# Substitutions in an antibody against a bacterial DUF4188 protein

A tryptophan sits midway along a lysine-rich, largely helical stretch of the target, a bacterial DUF4188 domain-containing protein. The binder is an antibody Fv modelled against this stretch. All structures and outcomes here are computed, and none comes from an experiment.

Target sequence: MVKNICYNQNMFIHVVLFEVKPGEVAKYRKDSLMWARHTKKAGGFAAYHTMKRYGFKDQYASVYQWAKKSDHDRFMRKYHDWLVAKSKAKVKVLGYYNLKAIDGLENNC

Starting design: VH: QVQLVQSGAEVKKPGASVKVSCKAFGYFSKFSNTHWVRQAPGQGLEWVGWISSDDPEANYAQKFQGRVTMTRDTSISTAYMELSRLRSDDTAVYYCARLIRVETRSIIWGQGTMVTVSS VL: DIQMTQSPSSVSASVGDRVTIACRASESISDDLNWYQQRPGKAPQLLIYAADTLQSGVPSRFSGSGSGTDFTLTINSLQPEDFATYYCQQYKTLSSTFGGGTKLEIK

Here is the predicted structure of the unmutated complex.
Amino acid sequence: MVKNICYNQNMFIHVVLFEVKPGEVAKYRKDSLMWARHTKKAGGFAAYHTMKRYGFKDQYASVYQWAKKSDHDRFMRKYHDWLVAKSKAKVKVLGYYNLKAIDGLENNC
Amino acid sequence: QVQLVQSGAEVKKPGASVKVSCKAFGYFSKFSNTHWVRQAPGQGLEWVGWISSDDPEANYAQKFQGRVTMTRDTSISTAYMELSRLRSDDTAVYYCARLIRVETRSIIWGQGTMVTVSS
Amino acid sequence: DIQMTQSPSSVSASVGDRVTIACRASESISDDLNWYQQRPGKAPQLLIYAADTLQSGVPSRFSGSGSGTDFTLTINSLQPEDFATYYCQQYKTLSSTFGGGTKLEIK
Repeated sequence: MVKNICYNQNMFIHVVLFEVKPGEVAKYRKDSLMWARHTKKAGGFAAYHTMKRYGFKDQYASVYQWAKKSDHDRFMRKYHDWLVAKSKAKVKVLGYYNLKAIDGLENNC
Repeated sequence: QVQLVQSGAEVKKPGASVKVSCKAFGYFSKFSNTHWVRQAPGQGLEWVGWISSDDPEANYAQKFQGRVTMTRDTSISTAYMELSRLRSDDTAVYYCARLIRVETRSIIWGQGTMVTVSS
Repeated sequence: DIQMTQSPSSVSASVGDRVTIACRASESISDDLNWYQQRPGKAPQLLIYAADTLQSGVPSRFSGSGSGTDFTLTINSLQPEDFATYYCQQYKTLSSTFGGGTKLEIK
């Protein structure tokens, strides 16, 4: 009997945490959607969310979900510099978080 | 502090090849690719291509397709550009450049490498 | 490749003058355009990206405008350090190209 796996065992999440001053928020959101549209076309893309961080002033996260890390890395090798060049908002990167699923339980399983 | 340091000047004959190095000092993201730009004496800037810092994936300007090869050695943080079948009009200063994104985006340039192709 | 045409090829001006430099793309590049300053014997330095966004540390006398095929760099109230060569660069695609340059000389 083959075991059913209820989550993507290779799921990779890339998070960039930003400080975005109020005057830059509109540009940051536009930049984030521009990045998301390009990532959506790439193999292995699963989801993207622009998130505001609770409990912290002026902090936002850009959260990308990929089928696996190699999908993210392949996209970034080709498009990172190009998409940075297209980005207009002046933001401060507070951190990068690169996470692989090791356990999971997903709805509709 | 970040810095790009290039190999020294080279004199070559037509038909030869040249390999220019670009060593990175300080932190660069592995997704900050190495771009190569050249400038003939008294002339404008010309984009040659870029190579991934993570994998030997590269993108070359159409003019150089088939004559340029970009490589890297991640163990010594060094990118290379090799141009083959040299001609006199390949005489130029060759620059490497990399994007960084500390608080705002910035481009870091190497000091340039003069390549002279003459008989 | 997308061709970039700069004009004029050179311009003579005095300290305090306003100078405008033009760049035209052979096809629409949206706002995917950089402006660089290059002083003699030095590597280029980024002034403006995304057509109109000033690089950090660049004086406000520099401004960029345009979209599509026609772009301008404007320098208000020229300073002695502004006498240099200026280049535009498109990055609409992964294959980039530069304009031919505009040399800004002291009158």

Numbering runs sequentially along each chain, without an antibody scheme. Binder residues are marked heavy or light, and unmarked residues belong to the target. Each round is compared with the current lead, initially the starting design.

## Round 1: heavy E103M

Is the interaction with the target likely to be reinforced by heavy E103M?

Prediction: No, likely left as is. In CDR-H3, the glutamate forms a salt bridge with K92, whereas methionine only grazes V91 and K92. That charge pair appears dispensable, and the lead stays.

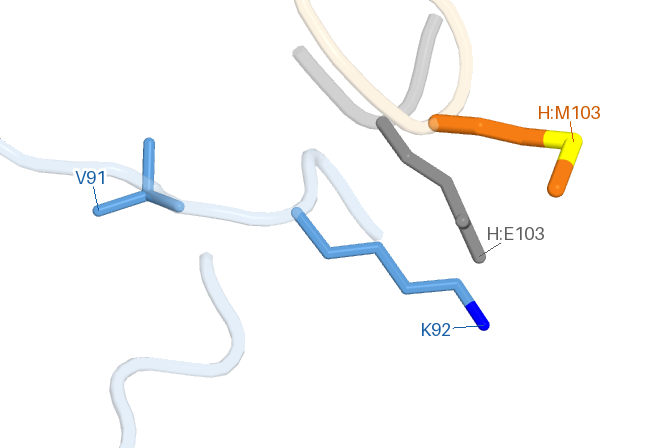
Heavy E103M, with the old side chain gray, the new one orange, and target V91 and K92 blue. In every panel, a dashed line is a polar contact in that particular model; only those that persist from model to model count as bonds in the text.

## Round 2: light D52Y

Would light D52Y be a step backward for this binder?

Prediction: No, more like standing still. This CDR-L2 position trades a salt bridge with K88 for a faint touch, and light-chain backbone hydrogen bonds to K90 and W82 disappear. None seems essential, but the substitution is not kept.

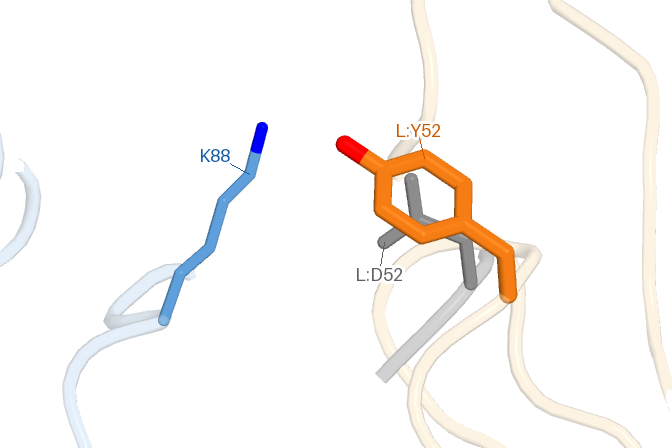
Light D52Y beside target K88.

## Round 3: heavy D54W

What would you expect if heavy D54W were applied to the binder?

Prediction: Expect much weaker binding, so the lead stays. Tryptophan at this CDR-H2 position still lies against R77 but cannot replace the aspartate's salt bridge. Heavy K30 also loses its bridge to D73, and heavy N33 and heavy H35 lose hydrogen bonds to R77 and D81, respectively. The bulky ring may unsettle this whole polar network.

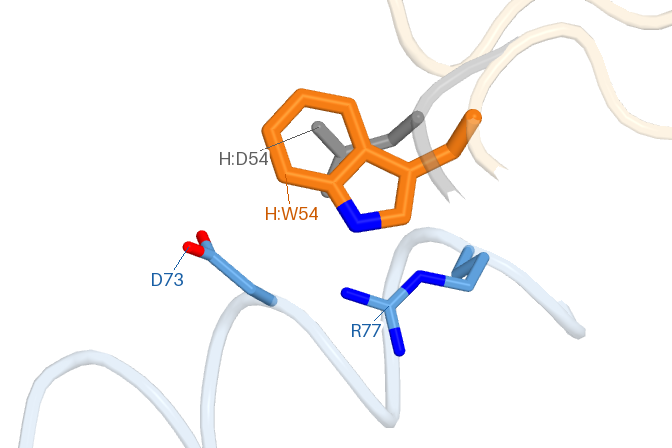
Heavy D54W with target D73 and R77.

## Round 4: heavy F31L

Is heavy F31L likely to reinforce the interaction?

Prediction: No, likely to undermine it. The CDR-H1 phenylalanine nestles among H72, D73, M76, R77 and H80, while leucine reaches only M76 and H80. Salt bridges elsewhere to D73, R77 and K88 also go. A broad ring probably covers this helical surface better than a smaller, branched side chain, and phenylalanine stays.

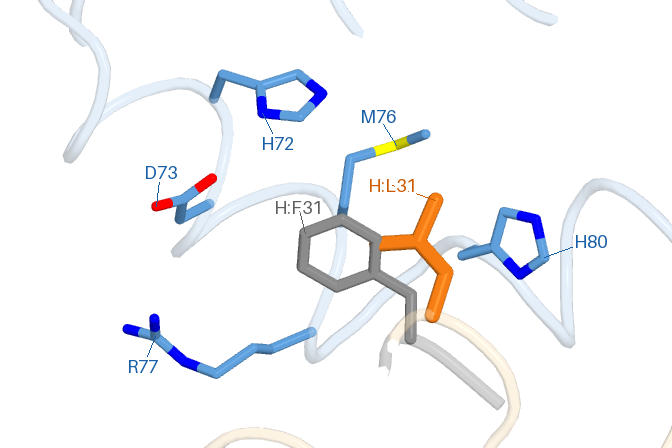
Heavy F31L among target H72, D73, M76, R77 and H80.

## Round 5: heavy N33V

Would heavy N33V set this binder back?

Prediction: No, it about holds its ground. Valine in CDR-H1 gives up the asparagine's hydrogen bond to the R77 backbone, but keeps its own backbone bond to D81 and now rests against that residue. Gains at K78 and W82 may offset hydrogen bonds lost elsewhere to H80 and D81. The lead is unchanged.

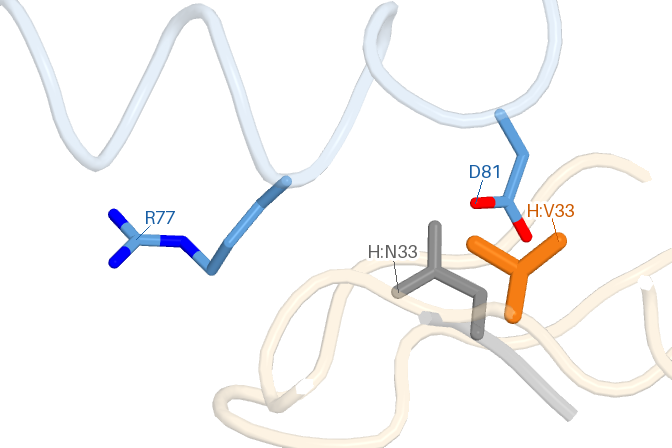
Heavy N33V near target R77 and D81.

## Round 6: heavy S29Y

What would you expect from heavy S29Y against this target?

Prediction: Expect stronger binding, probably. The CDR-H1 serine has no consistent partner, whereas tyrosine reaches H80. CDR-H3 also gains contacts with V84, V93 and the S87 backbone. The larger ring plausibly fills unused space, and this design becomes the current lead.

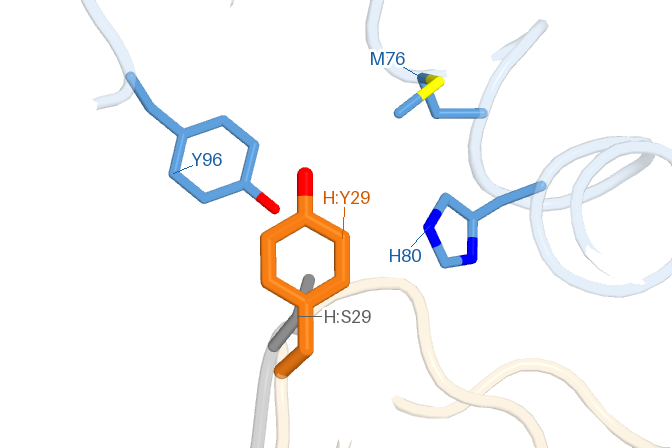
Heavy S29Y with target M76, H80 and Y96.

## Round 7: heavy F31H

Is the interaction likely to be reinforced by heavy F31H?

Prediction: No, likely undermined. Histidine retains D73, M76 and H80 but lets go of H72 and R77, and heavy K30 loses its salt bridge to D73. Together with the leucine result, this suggests that the position needs both size and hydrophobicity. Phenylalanine is retained.

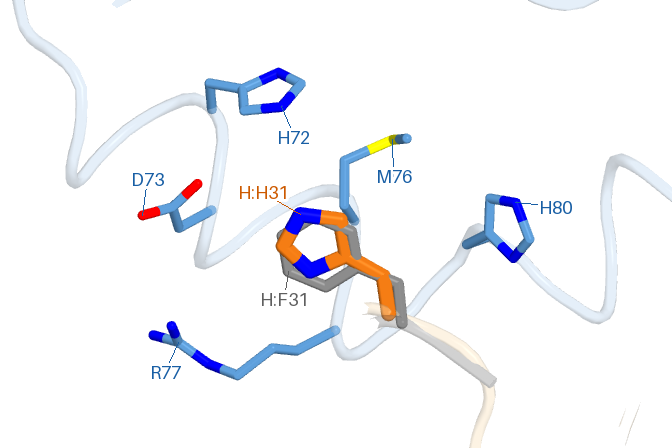
Heavy F31H among target H72, D73, M76, R77 and H80.

## Round 8: heavy S52R and light L94I

Would heavy S52R with light L94I be a step backward?

Prediction: Yes, modelled binding worsens greatly. In CDR-H2, serine only brushes R77, while arginine presses against it and hydrogen-bonds to its backbone, bringing positive charges together. In CDR-L3, isoleucine keeps the leucine's contact with W82 but loses K78 and Y79. Repulsion or poorer fit could be responsible, since neither substitution is tried alone. Both are dropped.

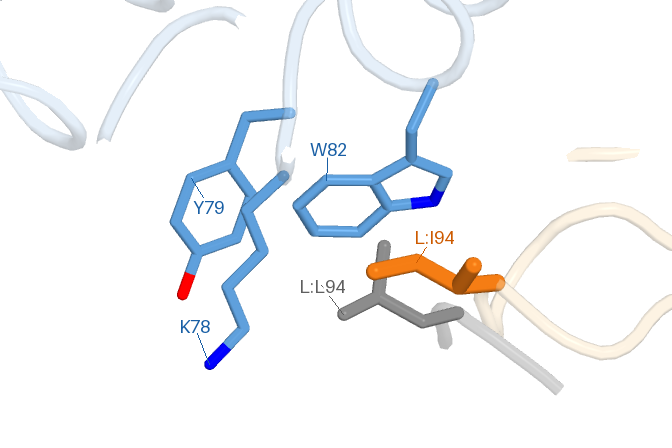
Light L94I with target K78, Y79 and W82.

## Round 9: light T53W

What would you expect if the binder carried light T53W?

Prediction: Expect roughly unchanged binding. The CDR-L2 threonine skims K88 and K90, whereas tryptophan extends to K27. Light L54 meanwhile loses its backbone hydrogen bond to K90. The longer reach seems to add little overall, and the lead stays.

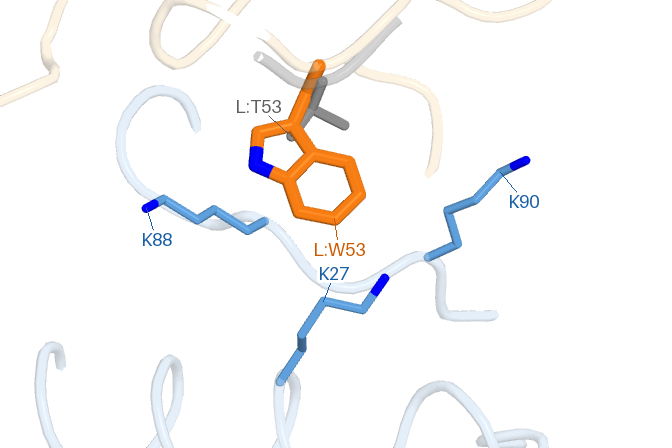
Light T53W with target K27, K88 and K90.

## Round 10: heavy E103L

Is heavy E103L likely to strengthen the interaction?

Prediction: No, likely to leave it as is. In the current lead, the glutamate lies against V91 and V93, and leucine meets K92 instead. As with methionine, a hydrophobic replacement makes little difference, suggesting a tolerant position. Glutamate remains.

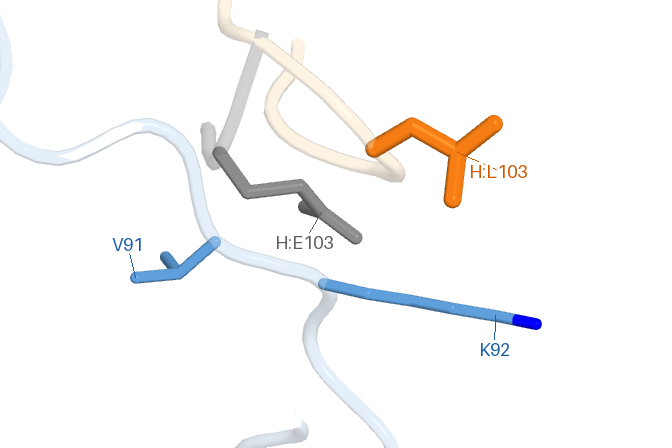
Heavy E103L near target V91 and K92, with the old binder overlaid on the new pose.

## Round 11: heavy E57D

Would heavy E57D be a step backward?

Prediction: No, more like standing still. The CDR-H2 glutamate leans on K78, while the shorter aspartate finds no lasting contact. That touch apparently contributes little in this design, and the lead is unchanged.

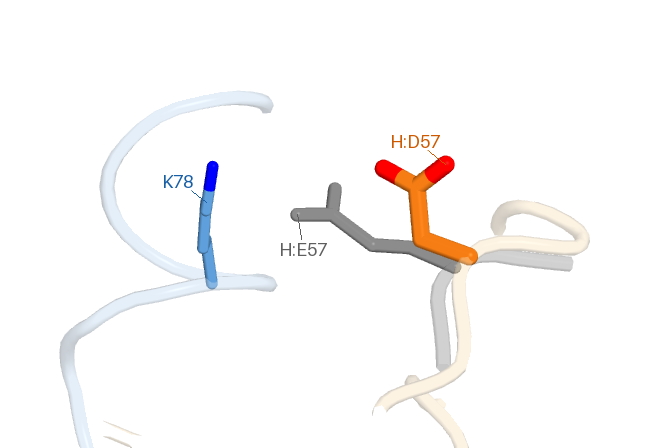
Heavy E57D beside target K78.

## Round 12: heavy N33Q

What would you expect if heavy N33Q were applied?

Prediction: Expect stronger binding, probably. Glutamine keeps the asparagine's hydrogen bonds, adds one to the K78 backbone and settles against D81. Elsewhere, polar contacts form with D81, K78 and V93, although heavy H35 loses its bond to D81. The longer amide may succeed by combining valine's packing with hydrogen bonds that valine cannot make. This becomes the current lead.

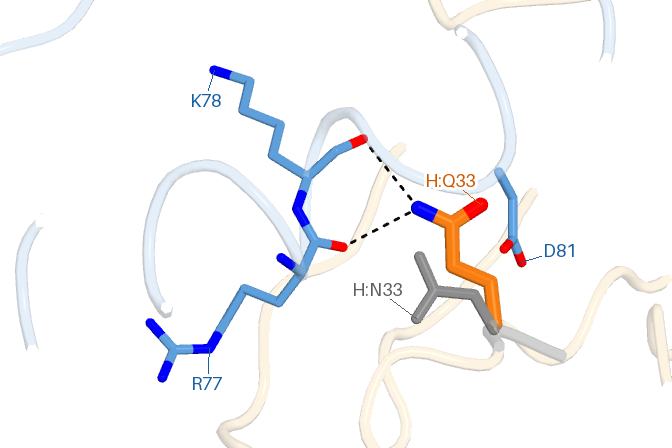
Heavy N33Q with target R77, K78 and D81.

## Round 13: heavy D55G and heavy R105L

Is the interaction likely to be reinforced by heavy D55G with heavy R105L?

Prediction: Yes, likely reinforced, and both enter the lead. Glycine in CDR-H2 surrenders the aspartate's salt bridge to R77, which also parts from heavy D54 and pairs with heavy E57. Leucine in CDR-H3 keeps the arginine's contact with A85 but loses its packing and hydrogen bond at V84.

These local losses do not explain the gain. Adjustments elsewhere might, as heavy Y29 reaches Y96 and heavy E103 forms a backbone-to-backbone hydrogen bond with V91. Neither substitution can be credited alone.

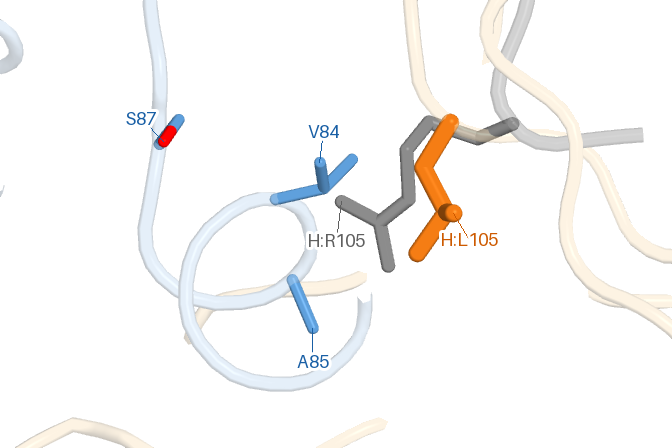
Heavy R105L with target V84, A85 and S87.

## Round 14: heavy P56D

Would heavy P56D set the binder back?

Prediction: No, it stays about level. The CDR-H2 proline scarcely meets R77, and aspartate has no stable partner. R77 returns to heavy D54 while heavy E57 pairs with K78, suggesting that these salt bridges are roughly interchangeable. Proline is kept.

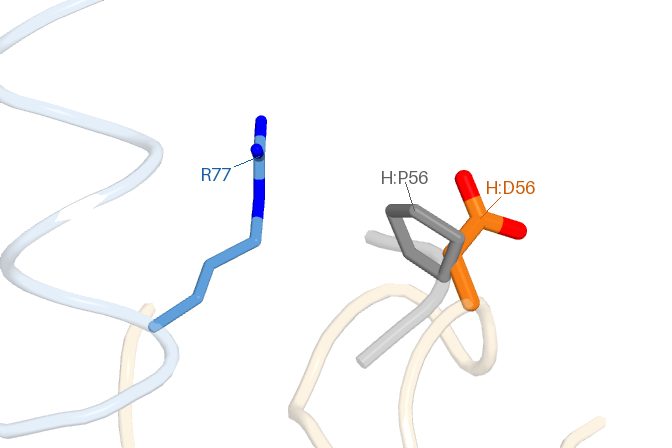
Heavy P56D near target R77.

## Round 15: heavy S32D and light D31E

What would you expect from heavy S32D together with light D31E?

Prediction: Expect roughly unchanged binding. In CDR-H1, serine grazes D81, and aspartate merely grazes H80 as well. In CDR-L1, glutamate preserves the aspartate's salt bridge to K88. Little changes at the interface, and neither substitution is carried forward.

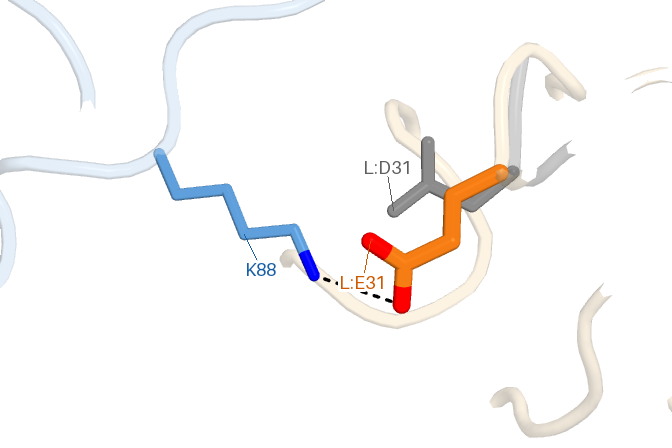
Light D31E beside target K88.

## Round 16: light A50V

Is light A50V likely to reinforce the interaction?

Prediction: No, likely to leave it as is. Valine in CDR-L2 adds K86 to the alanine's contact with K88, and other light-chain residues also close in on K86. However, light Y49 leaves A85 and light T53 leaves K88, so the changes may cancel. Alanine stays.

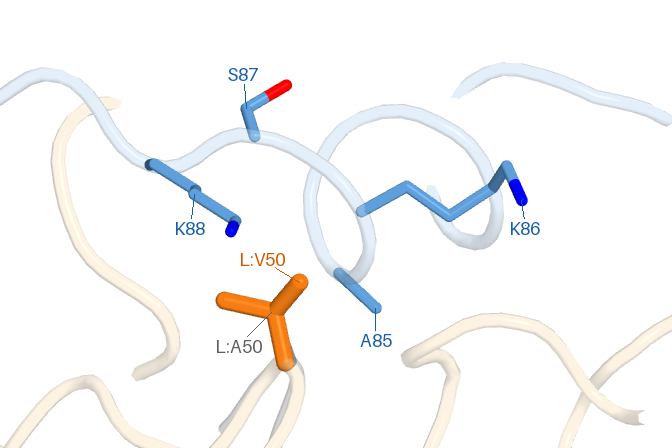
Light A50V with target A85, K86, S87 and K88.

## The resulting design

The best design is the lead from round 13, carrying heavy S29Y, heavy N33Q, heavy D55G and heavy R105L. It is predicted to bind far better than the start, and its interface is modelled with confidence.

Final sequence: VH: QVQLVQSGAEVKKPGASVKVSCKAFGYFYKFSQTHWVRQAPGQGLEWVGWISSDGPEANYAQKFQGRVTMTRDTSISTAYMELSRLRSDDTAVYYCARLIRVETLSIIWGQGTMVTVSS VL: DIQMTQSPSSVSASVGDRVTIACRASESISDDLNWYQQRPGKAPQLLIYAADTLQSGVPSRFSGSGSGTDFTLTINSLQPEDFATYYCQQYKTLSSTFGGGTKLEIK

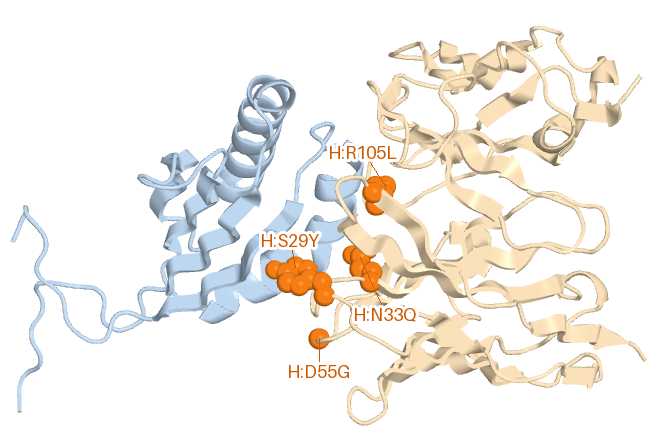
The final complex, with the target pale blue, the binder pale orange and side chains that differ from the start as orange spheres.

## What this target wants from a binder

The predictions favor aromatic coverage around M76 and H80, from tyrosine at heavy 29 and phenylalanine at heavy 31. At heavy 33 they favor glutamine, whose amide reaches the R77 and K78 backbone. Glycine at heavy 55 and leucine at heavy 105 are supported only as a pair.

The favored models keep an acidic CDR-H2 partner for R77, though its position can vary. They also retain light-chain acids facing K86 and K88, light Y91 against A85, and light L94 against K78, Y79 and W82, although none of these is shown to be individually essential.

The predictions discourage leucine or histidine at heavy 31, tryptophan at heavy 54, and heavy S52R combined with light L94I. The substitutions facing the loop from K88 to K92 bring little computed change, so the clearest preference is for close packing and hydrogen bonding along the target's helical stretch.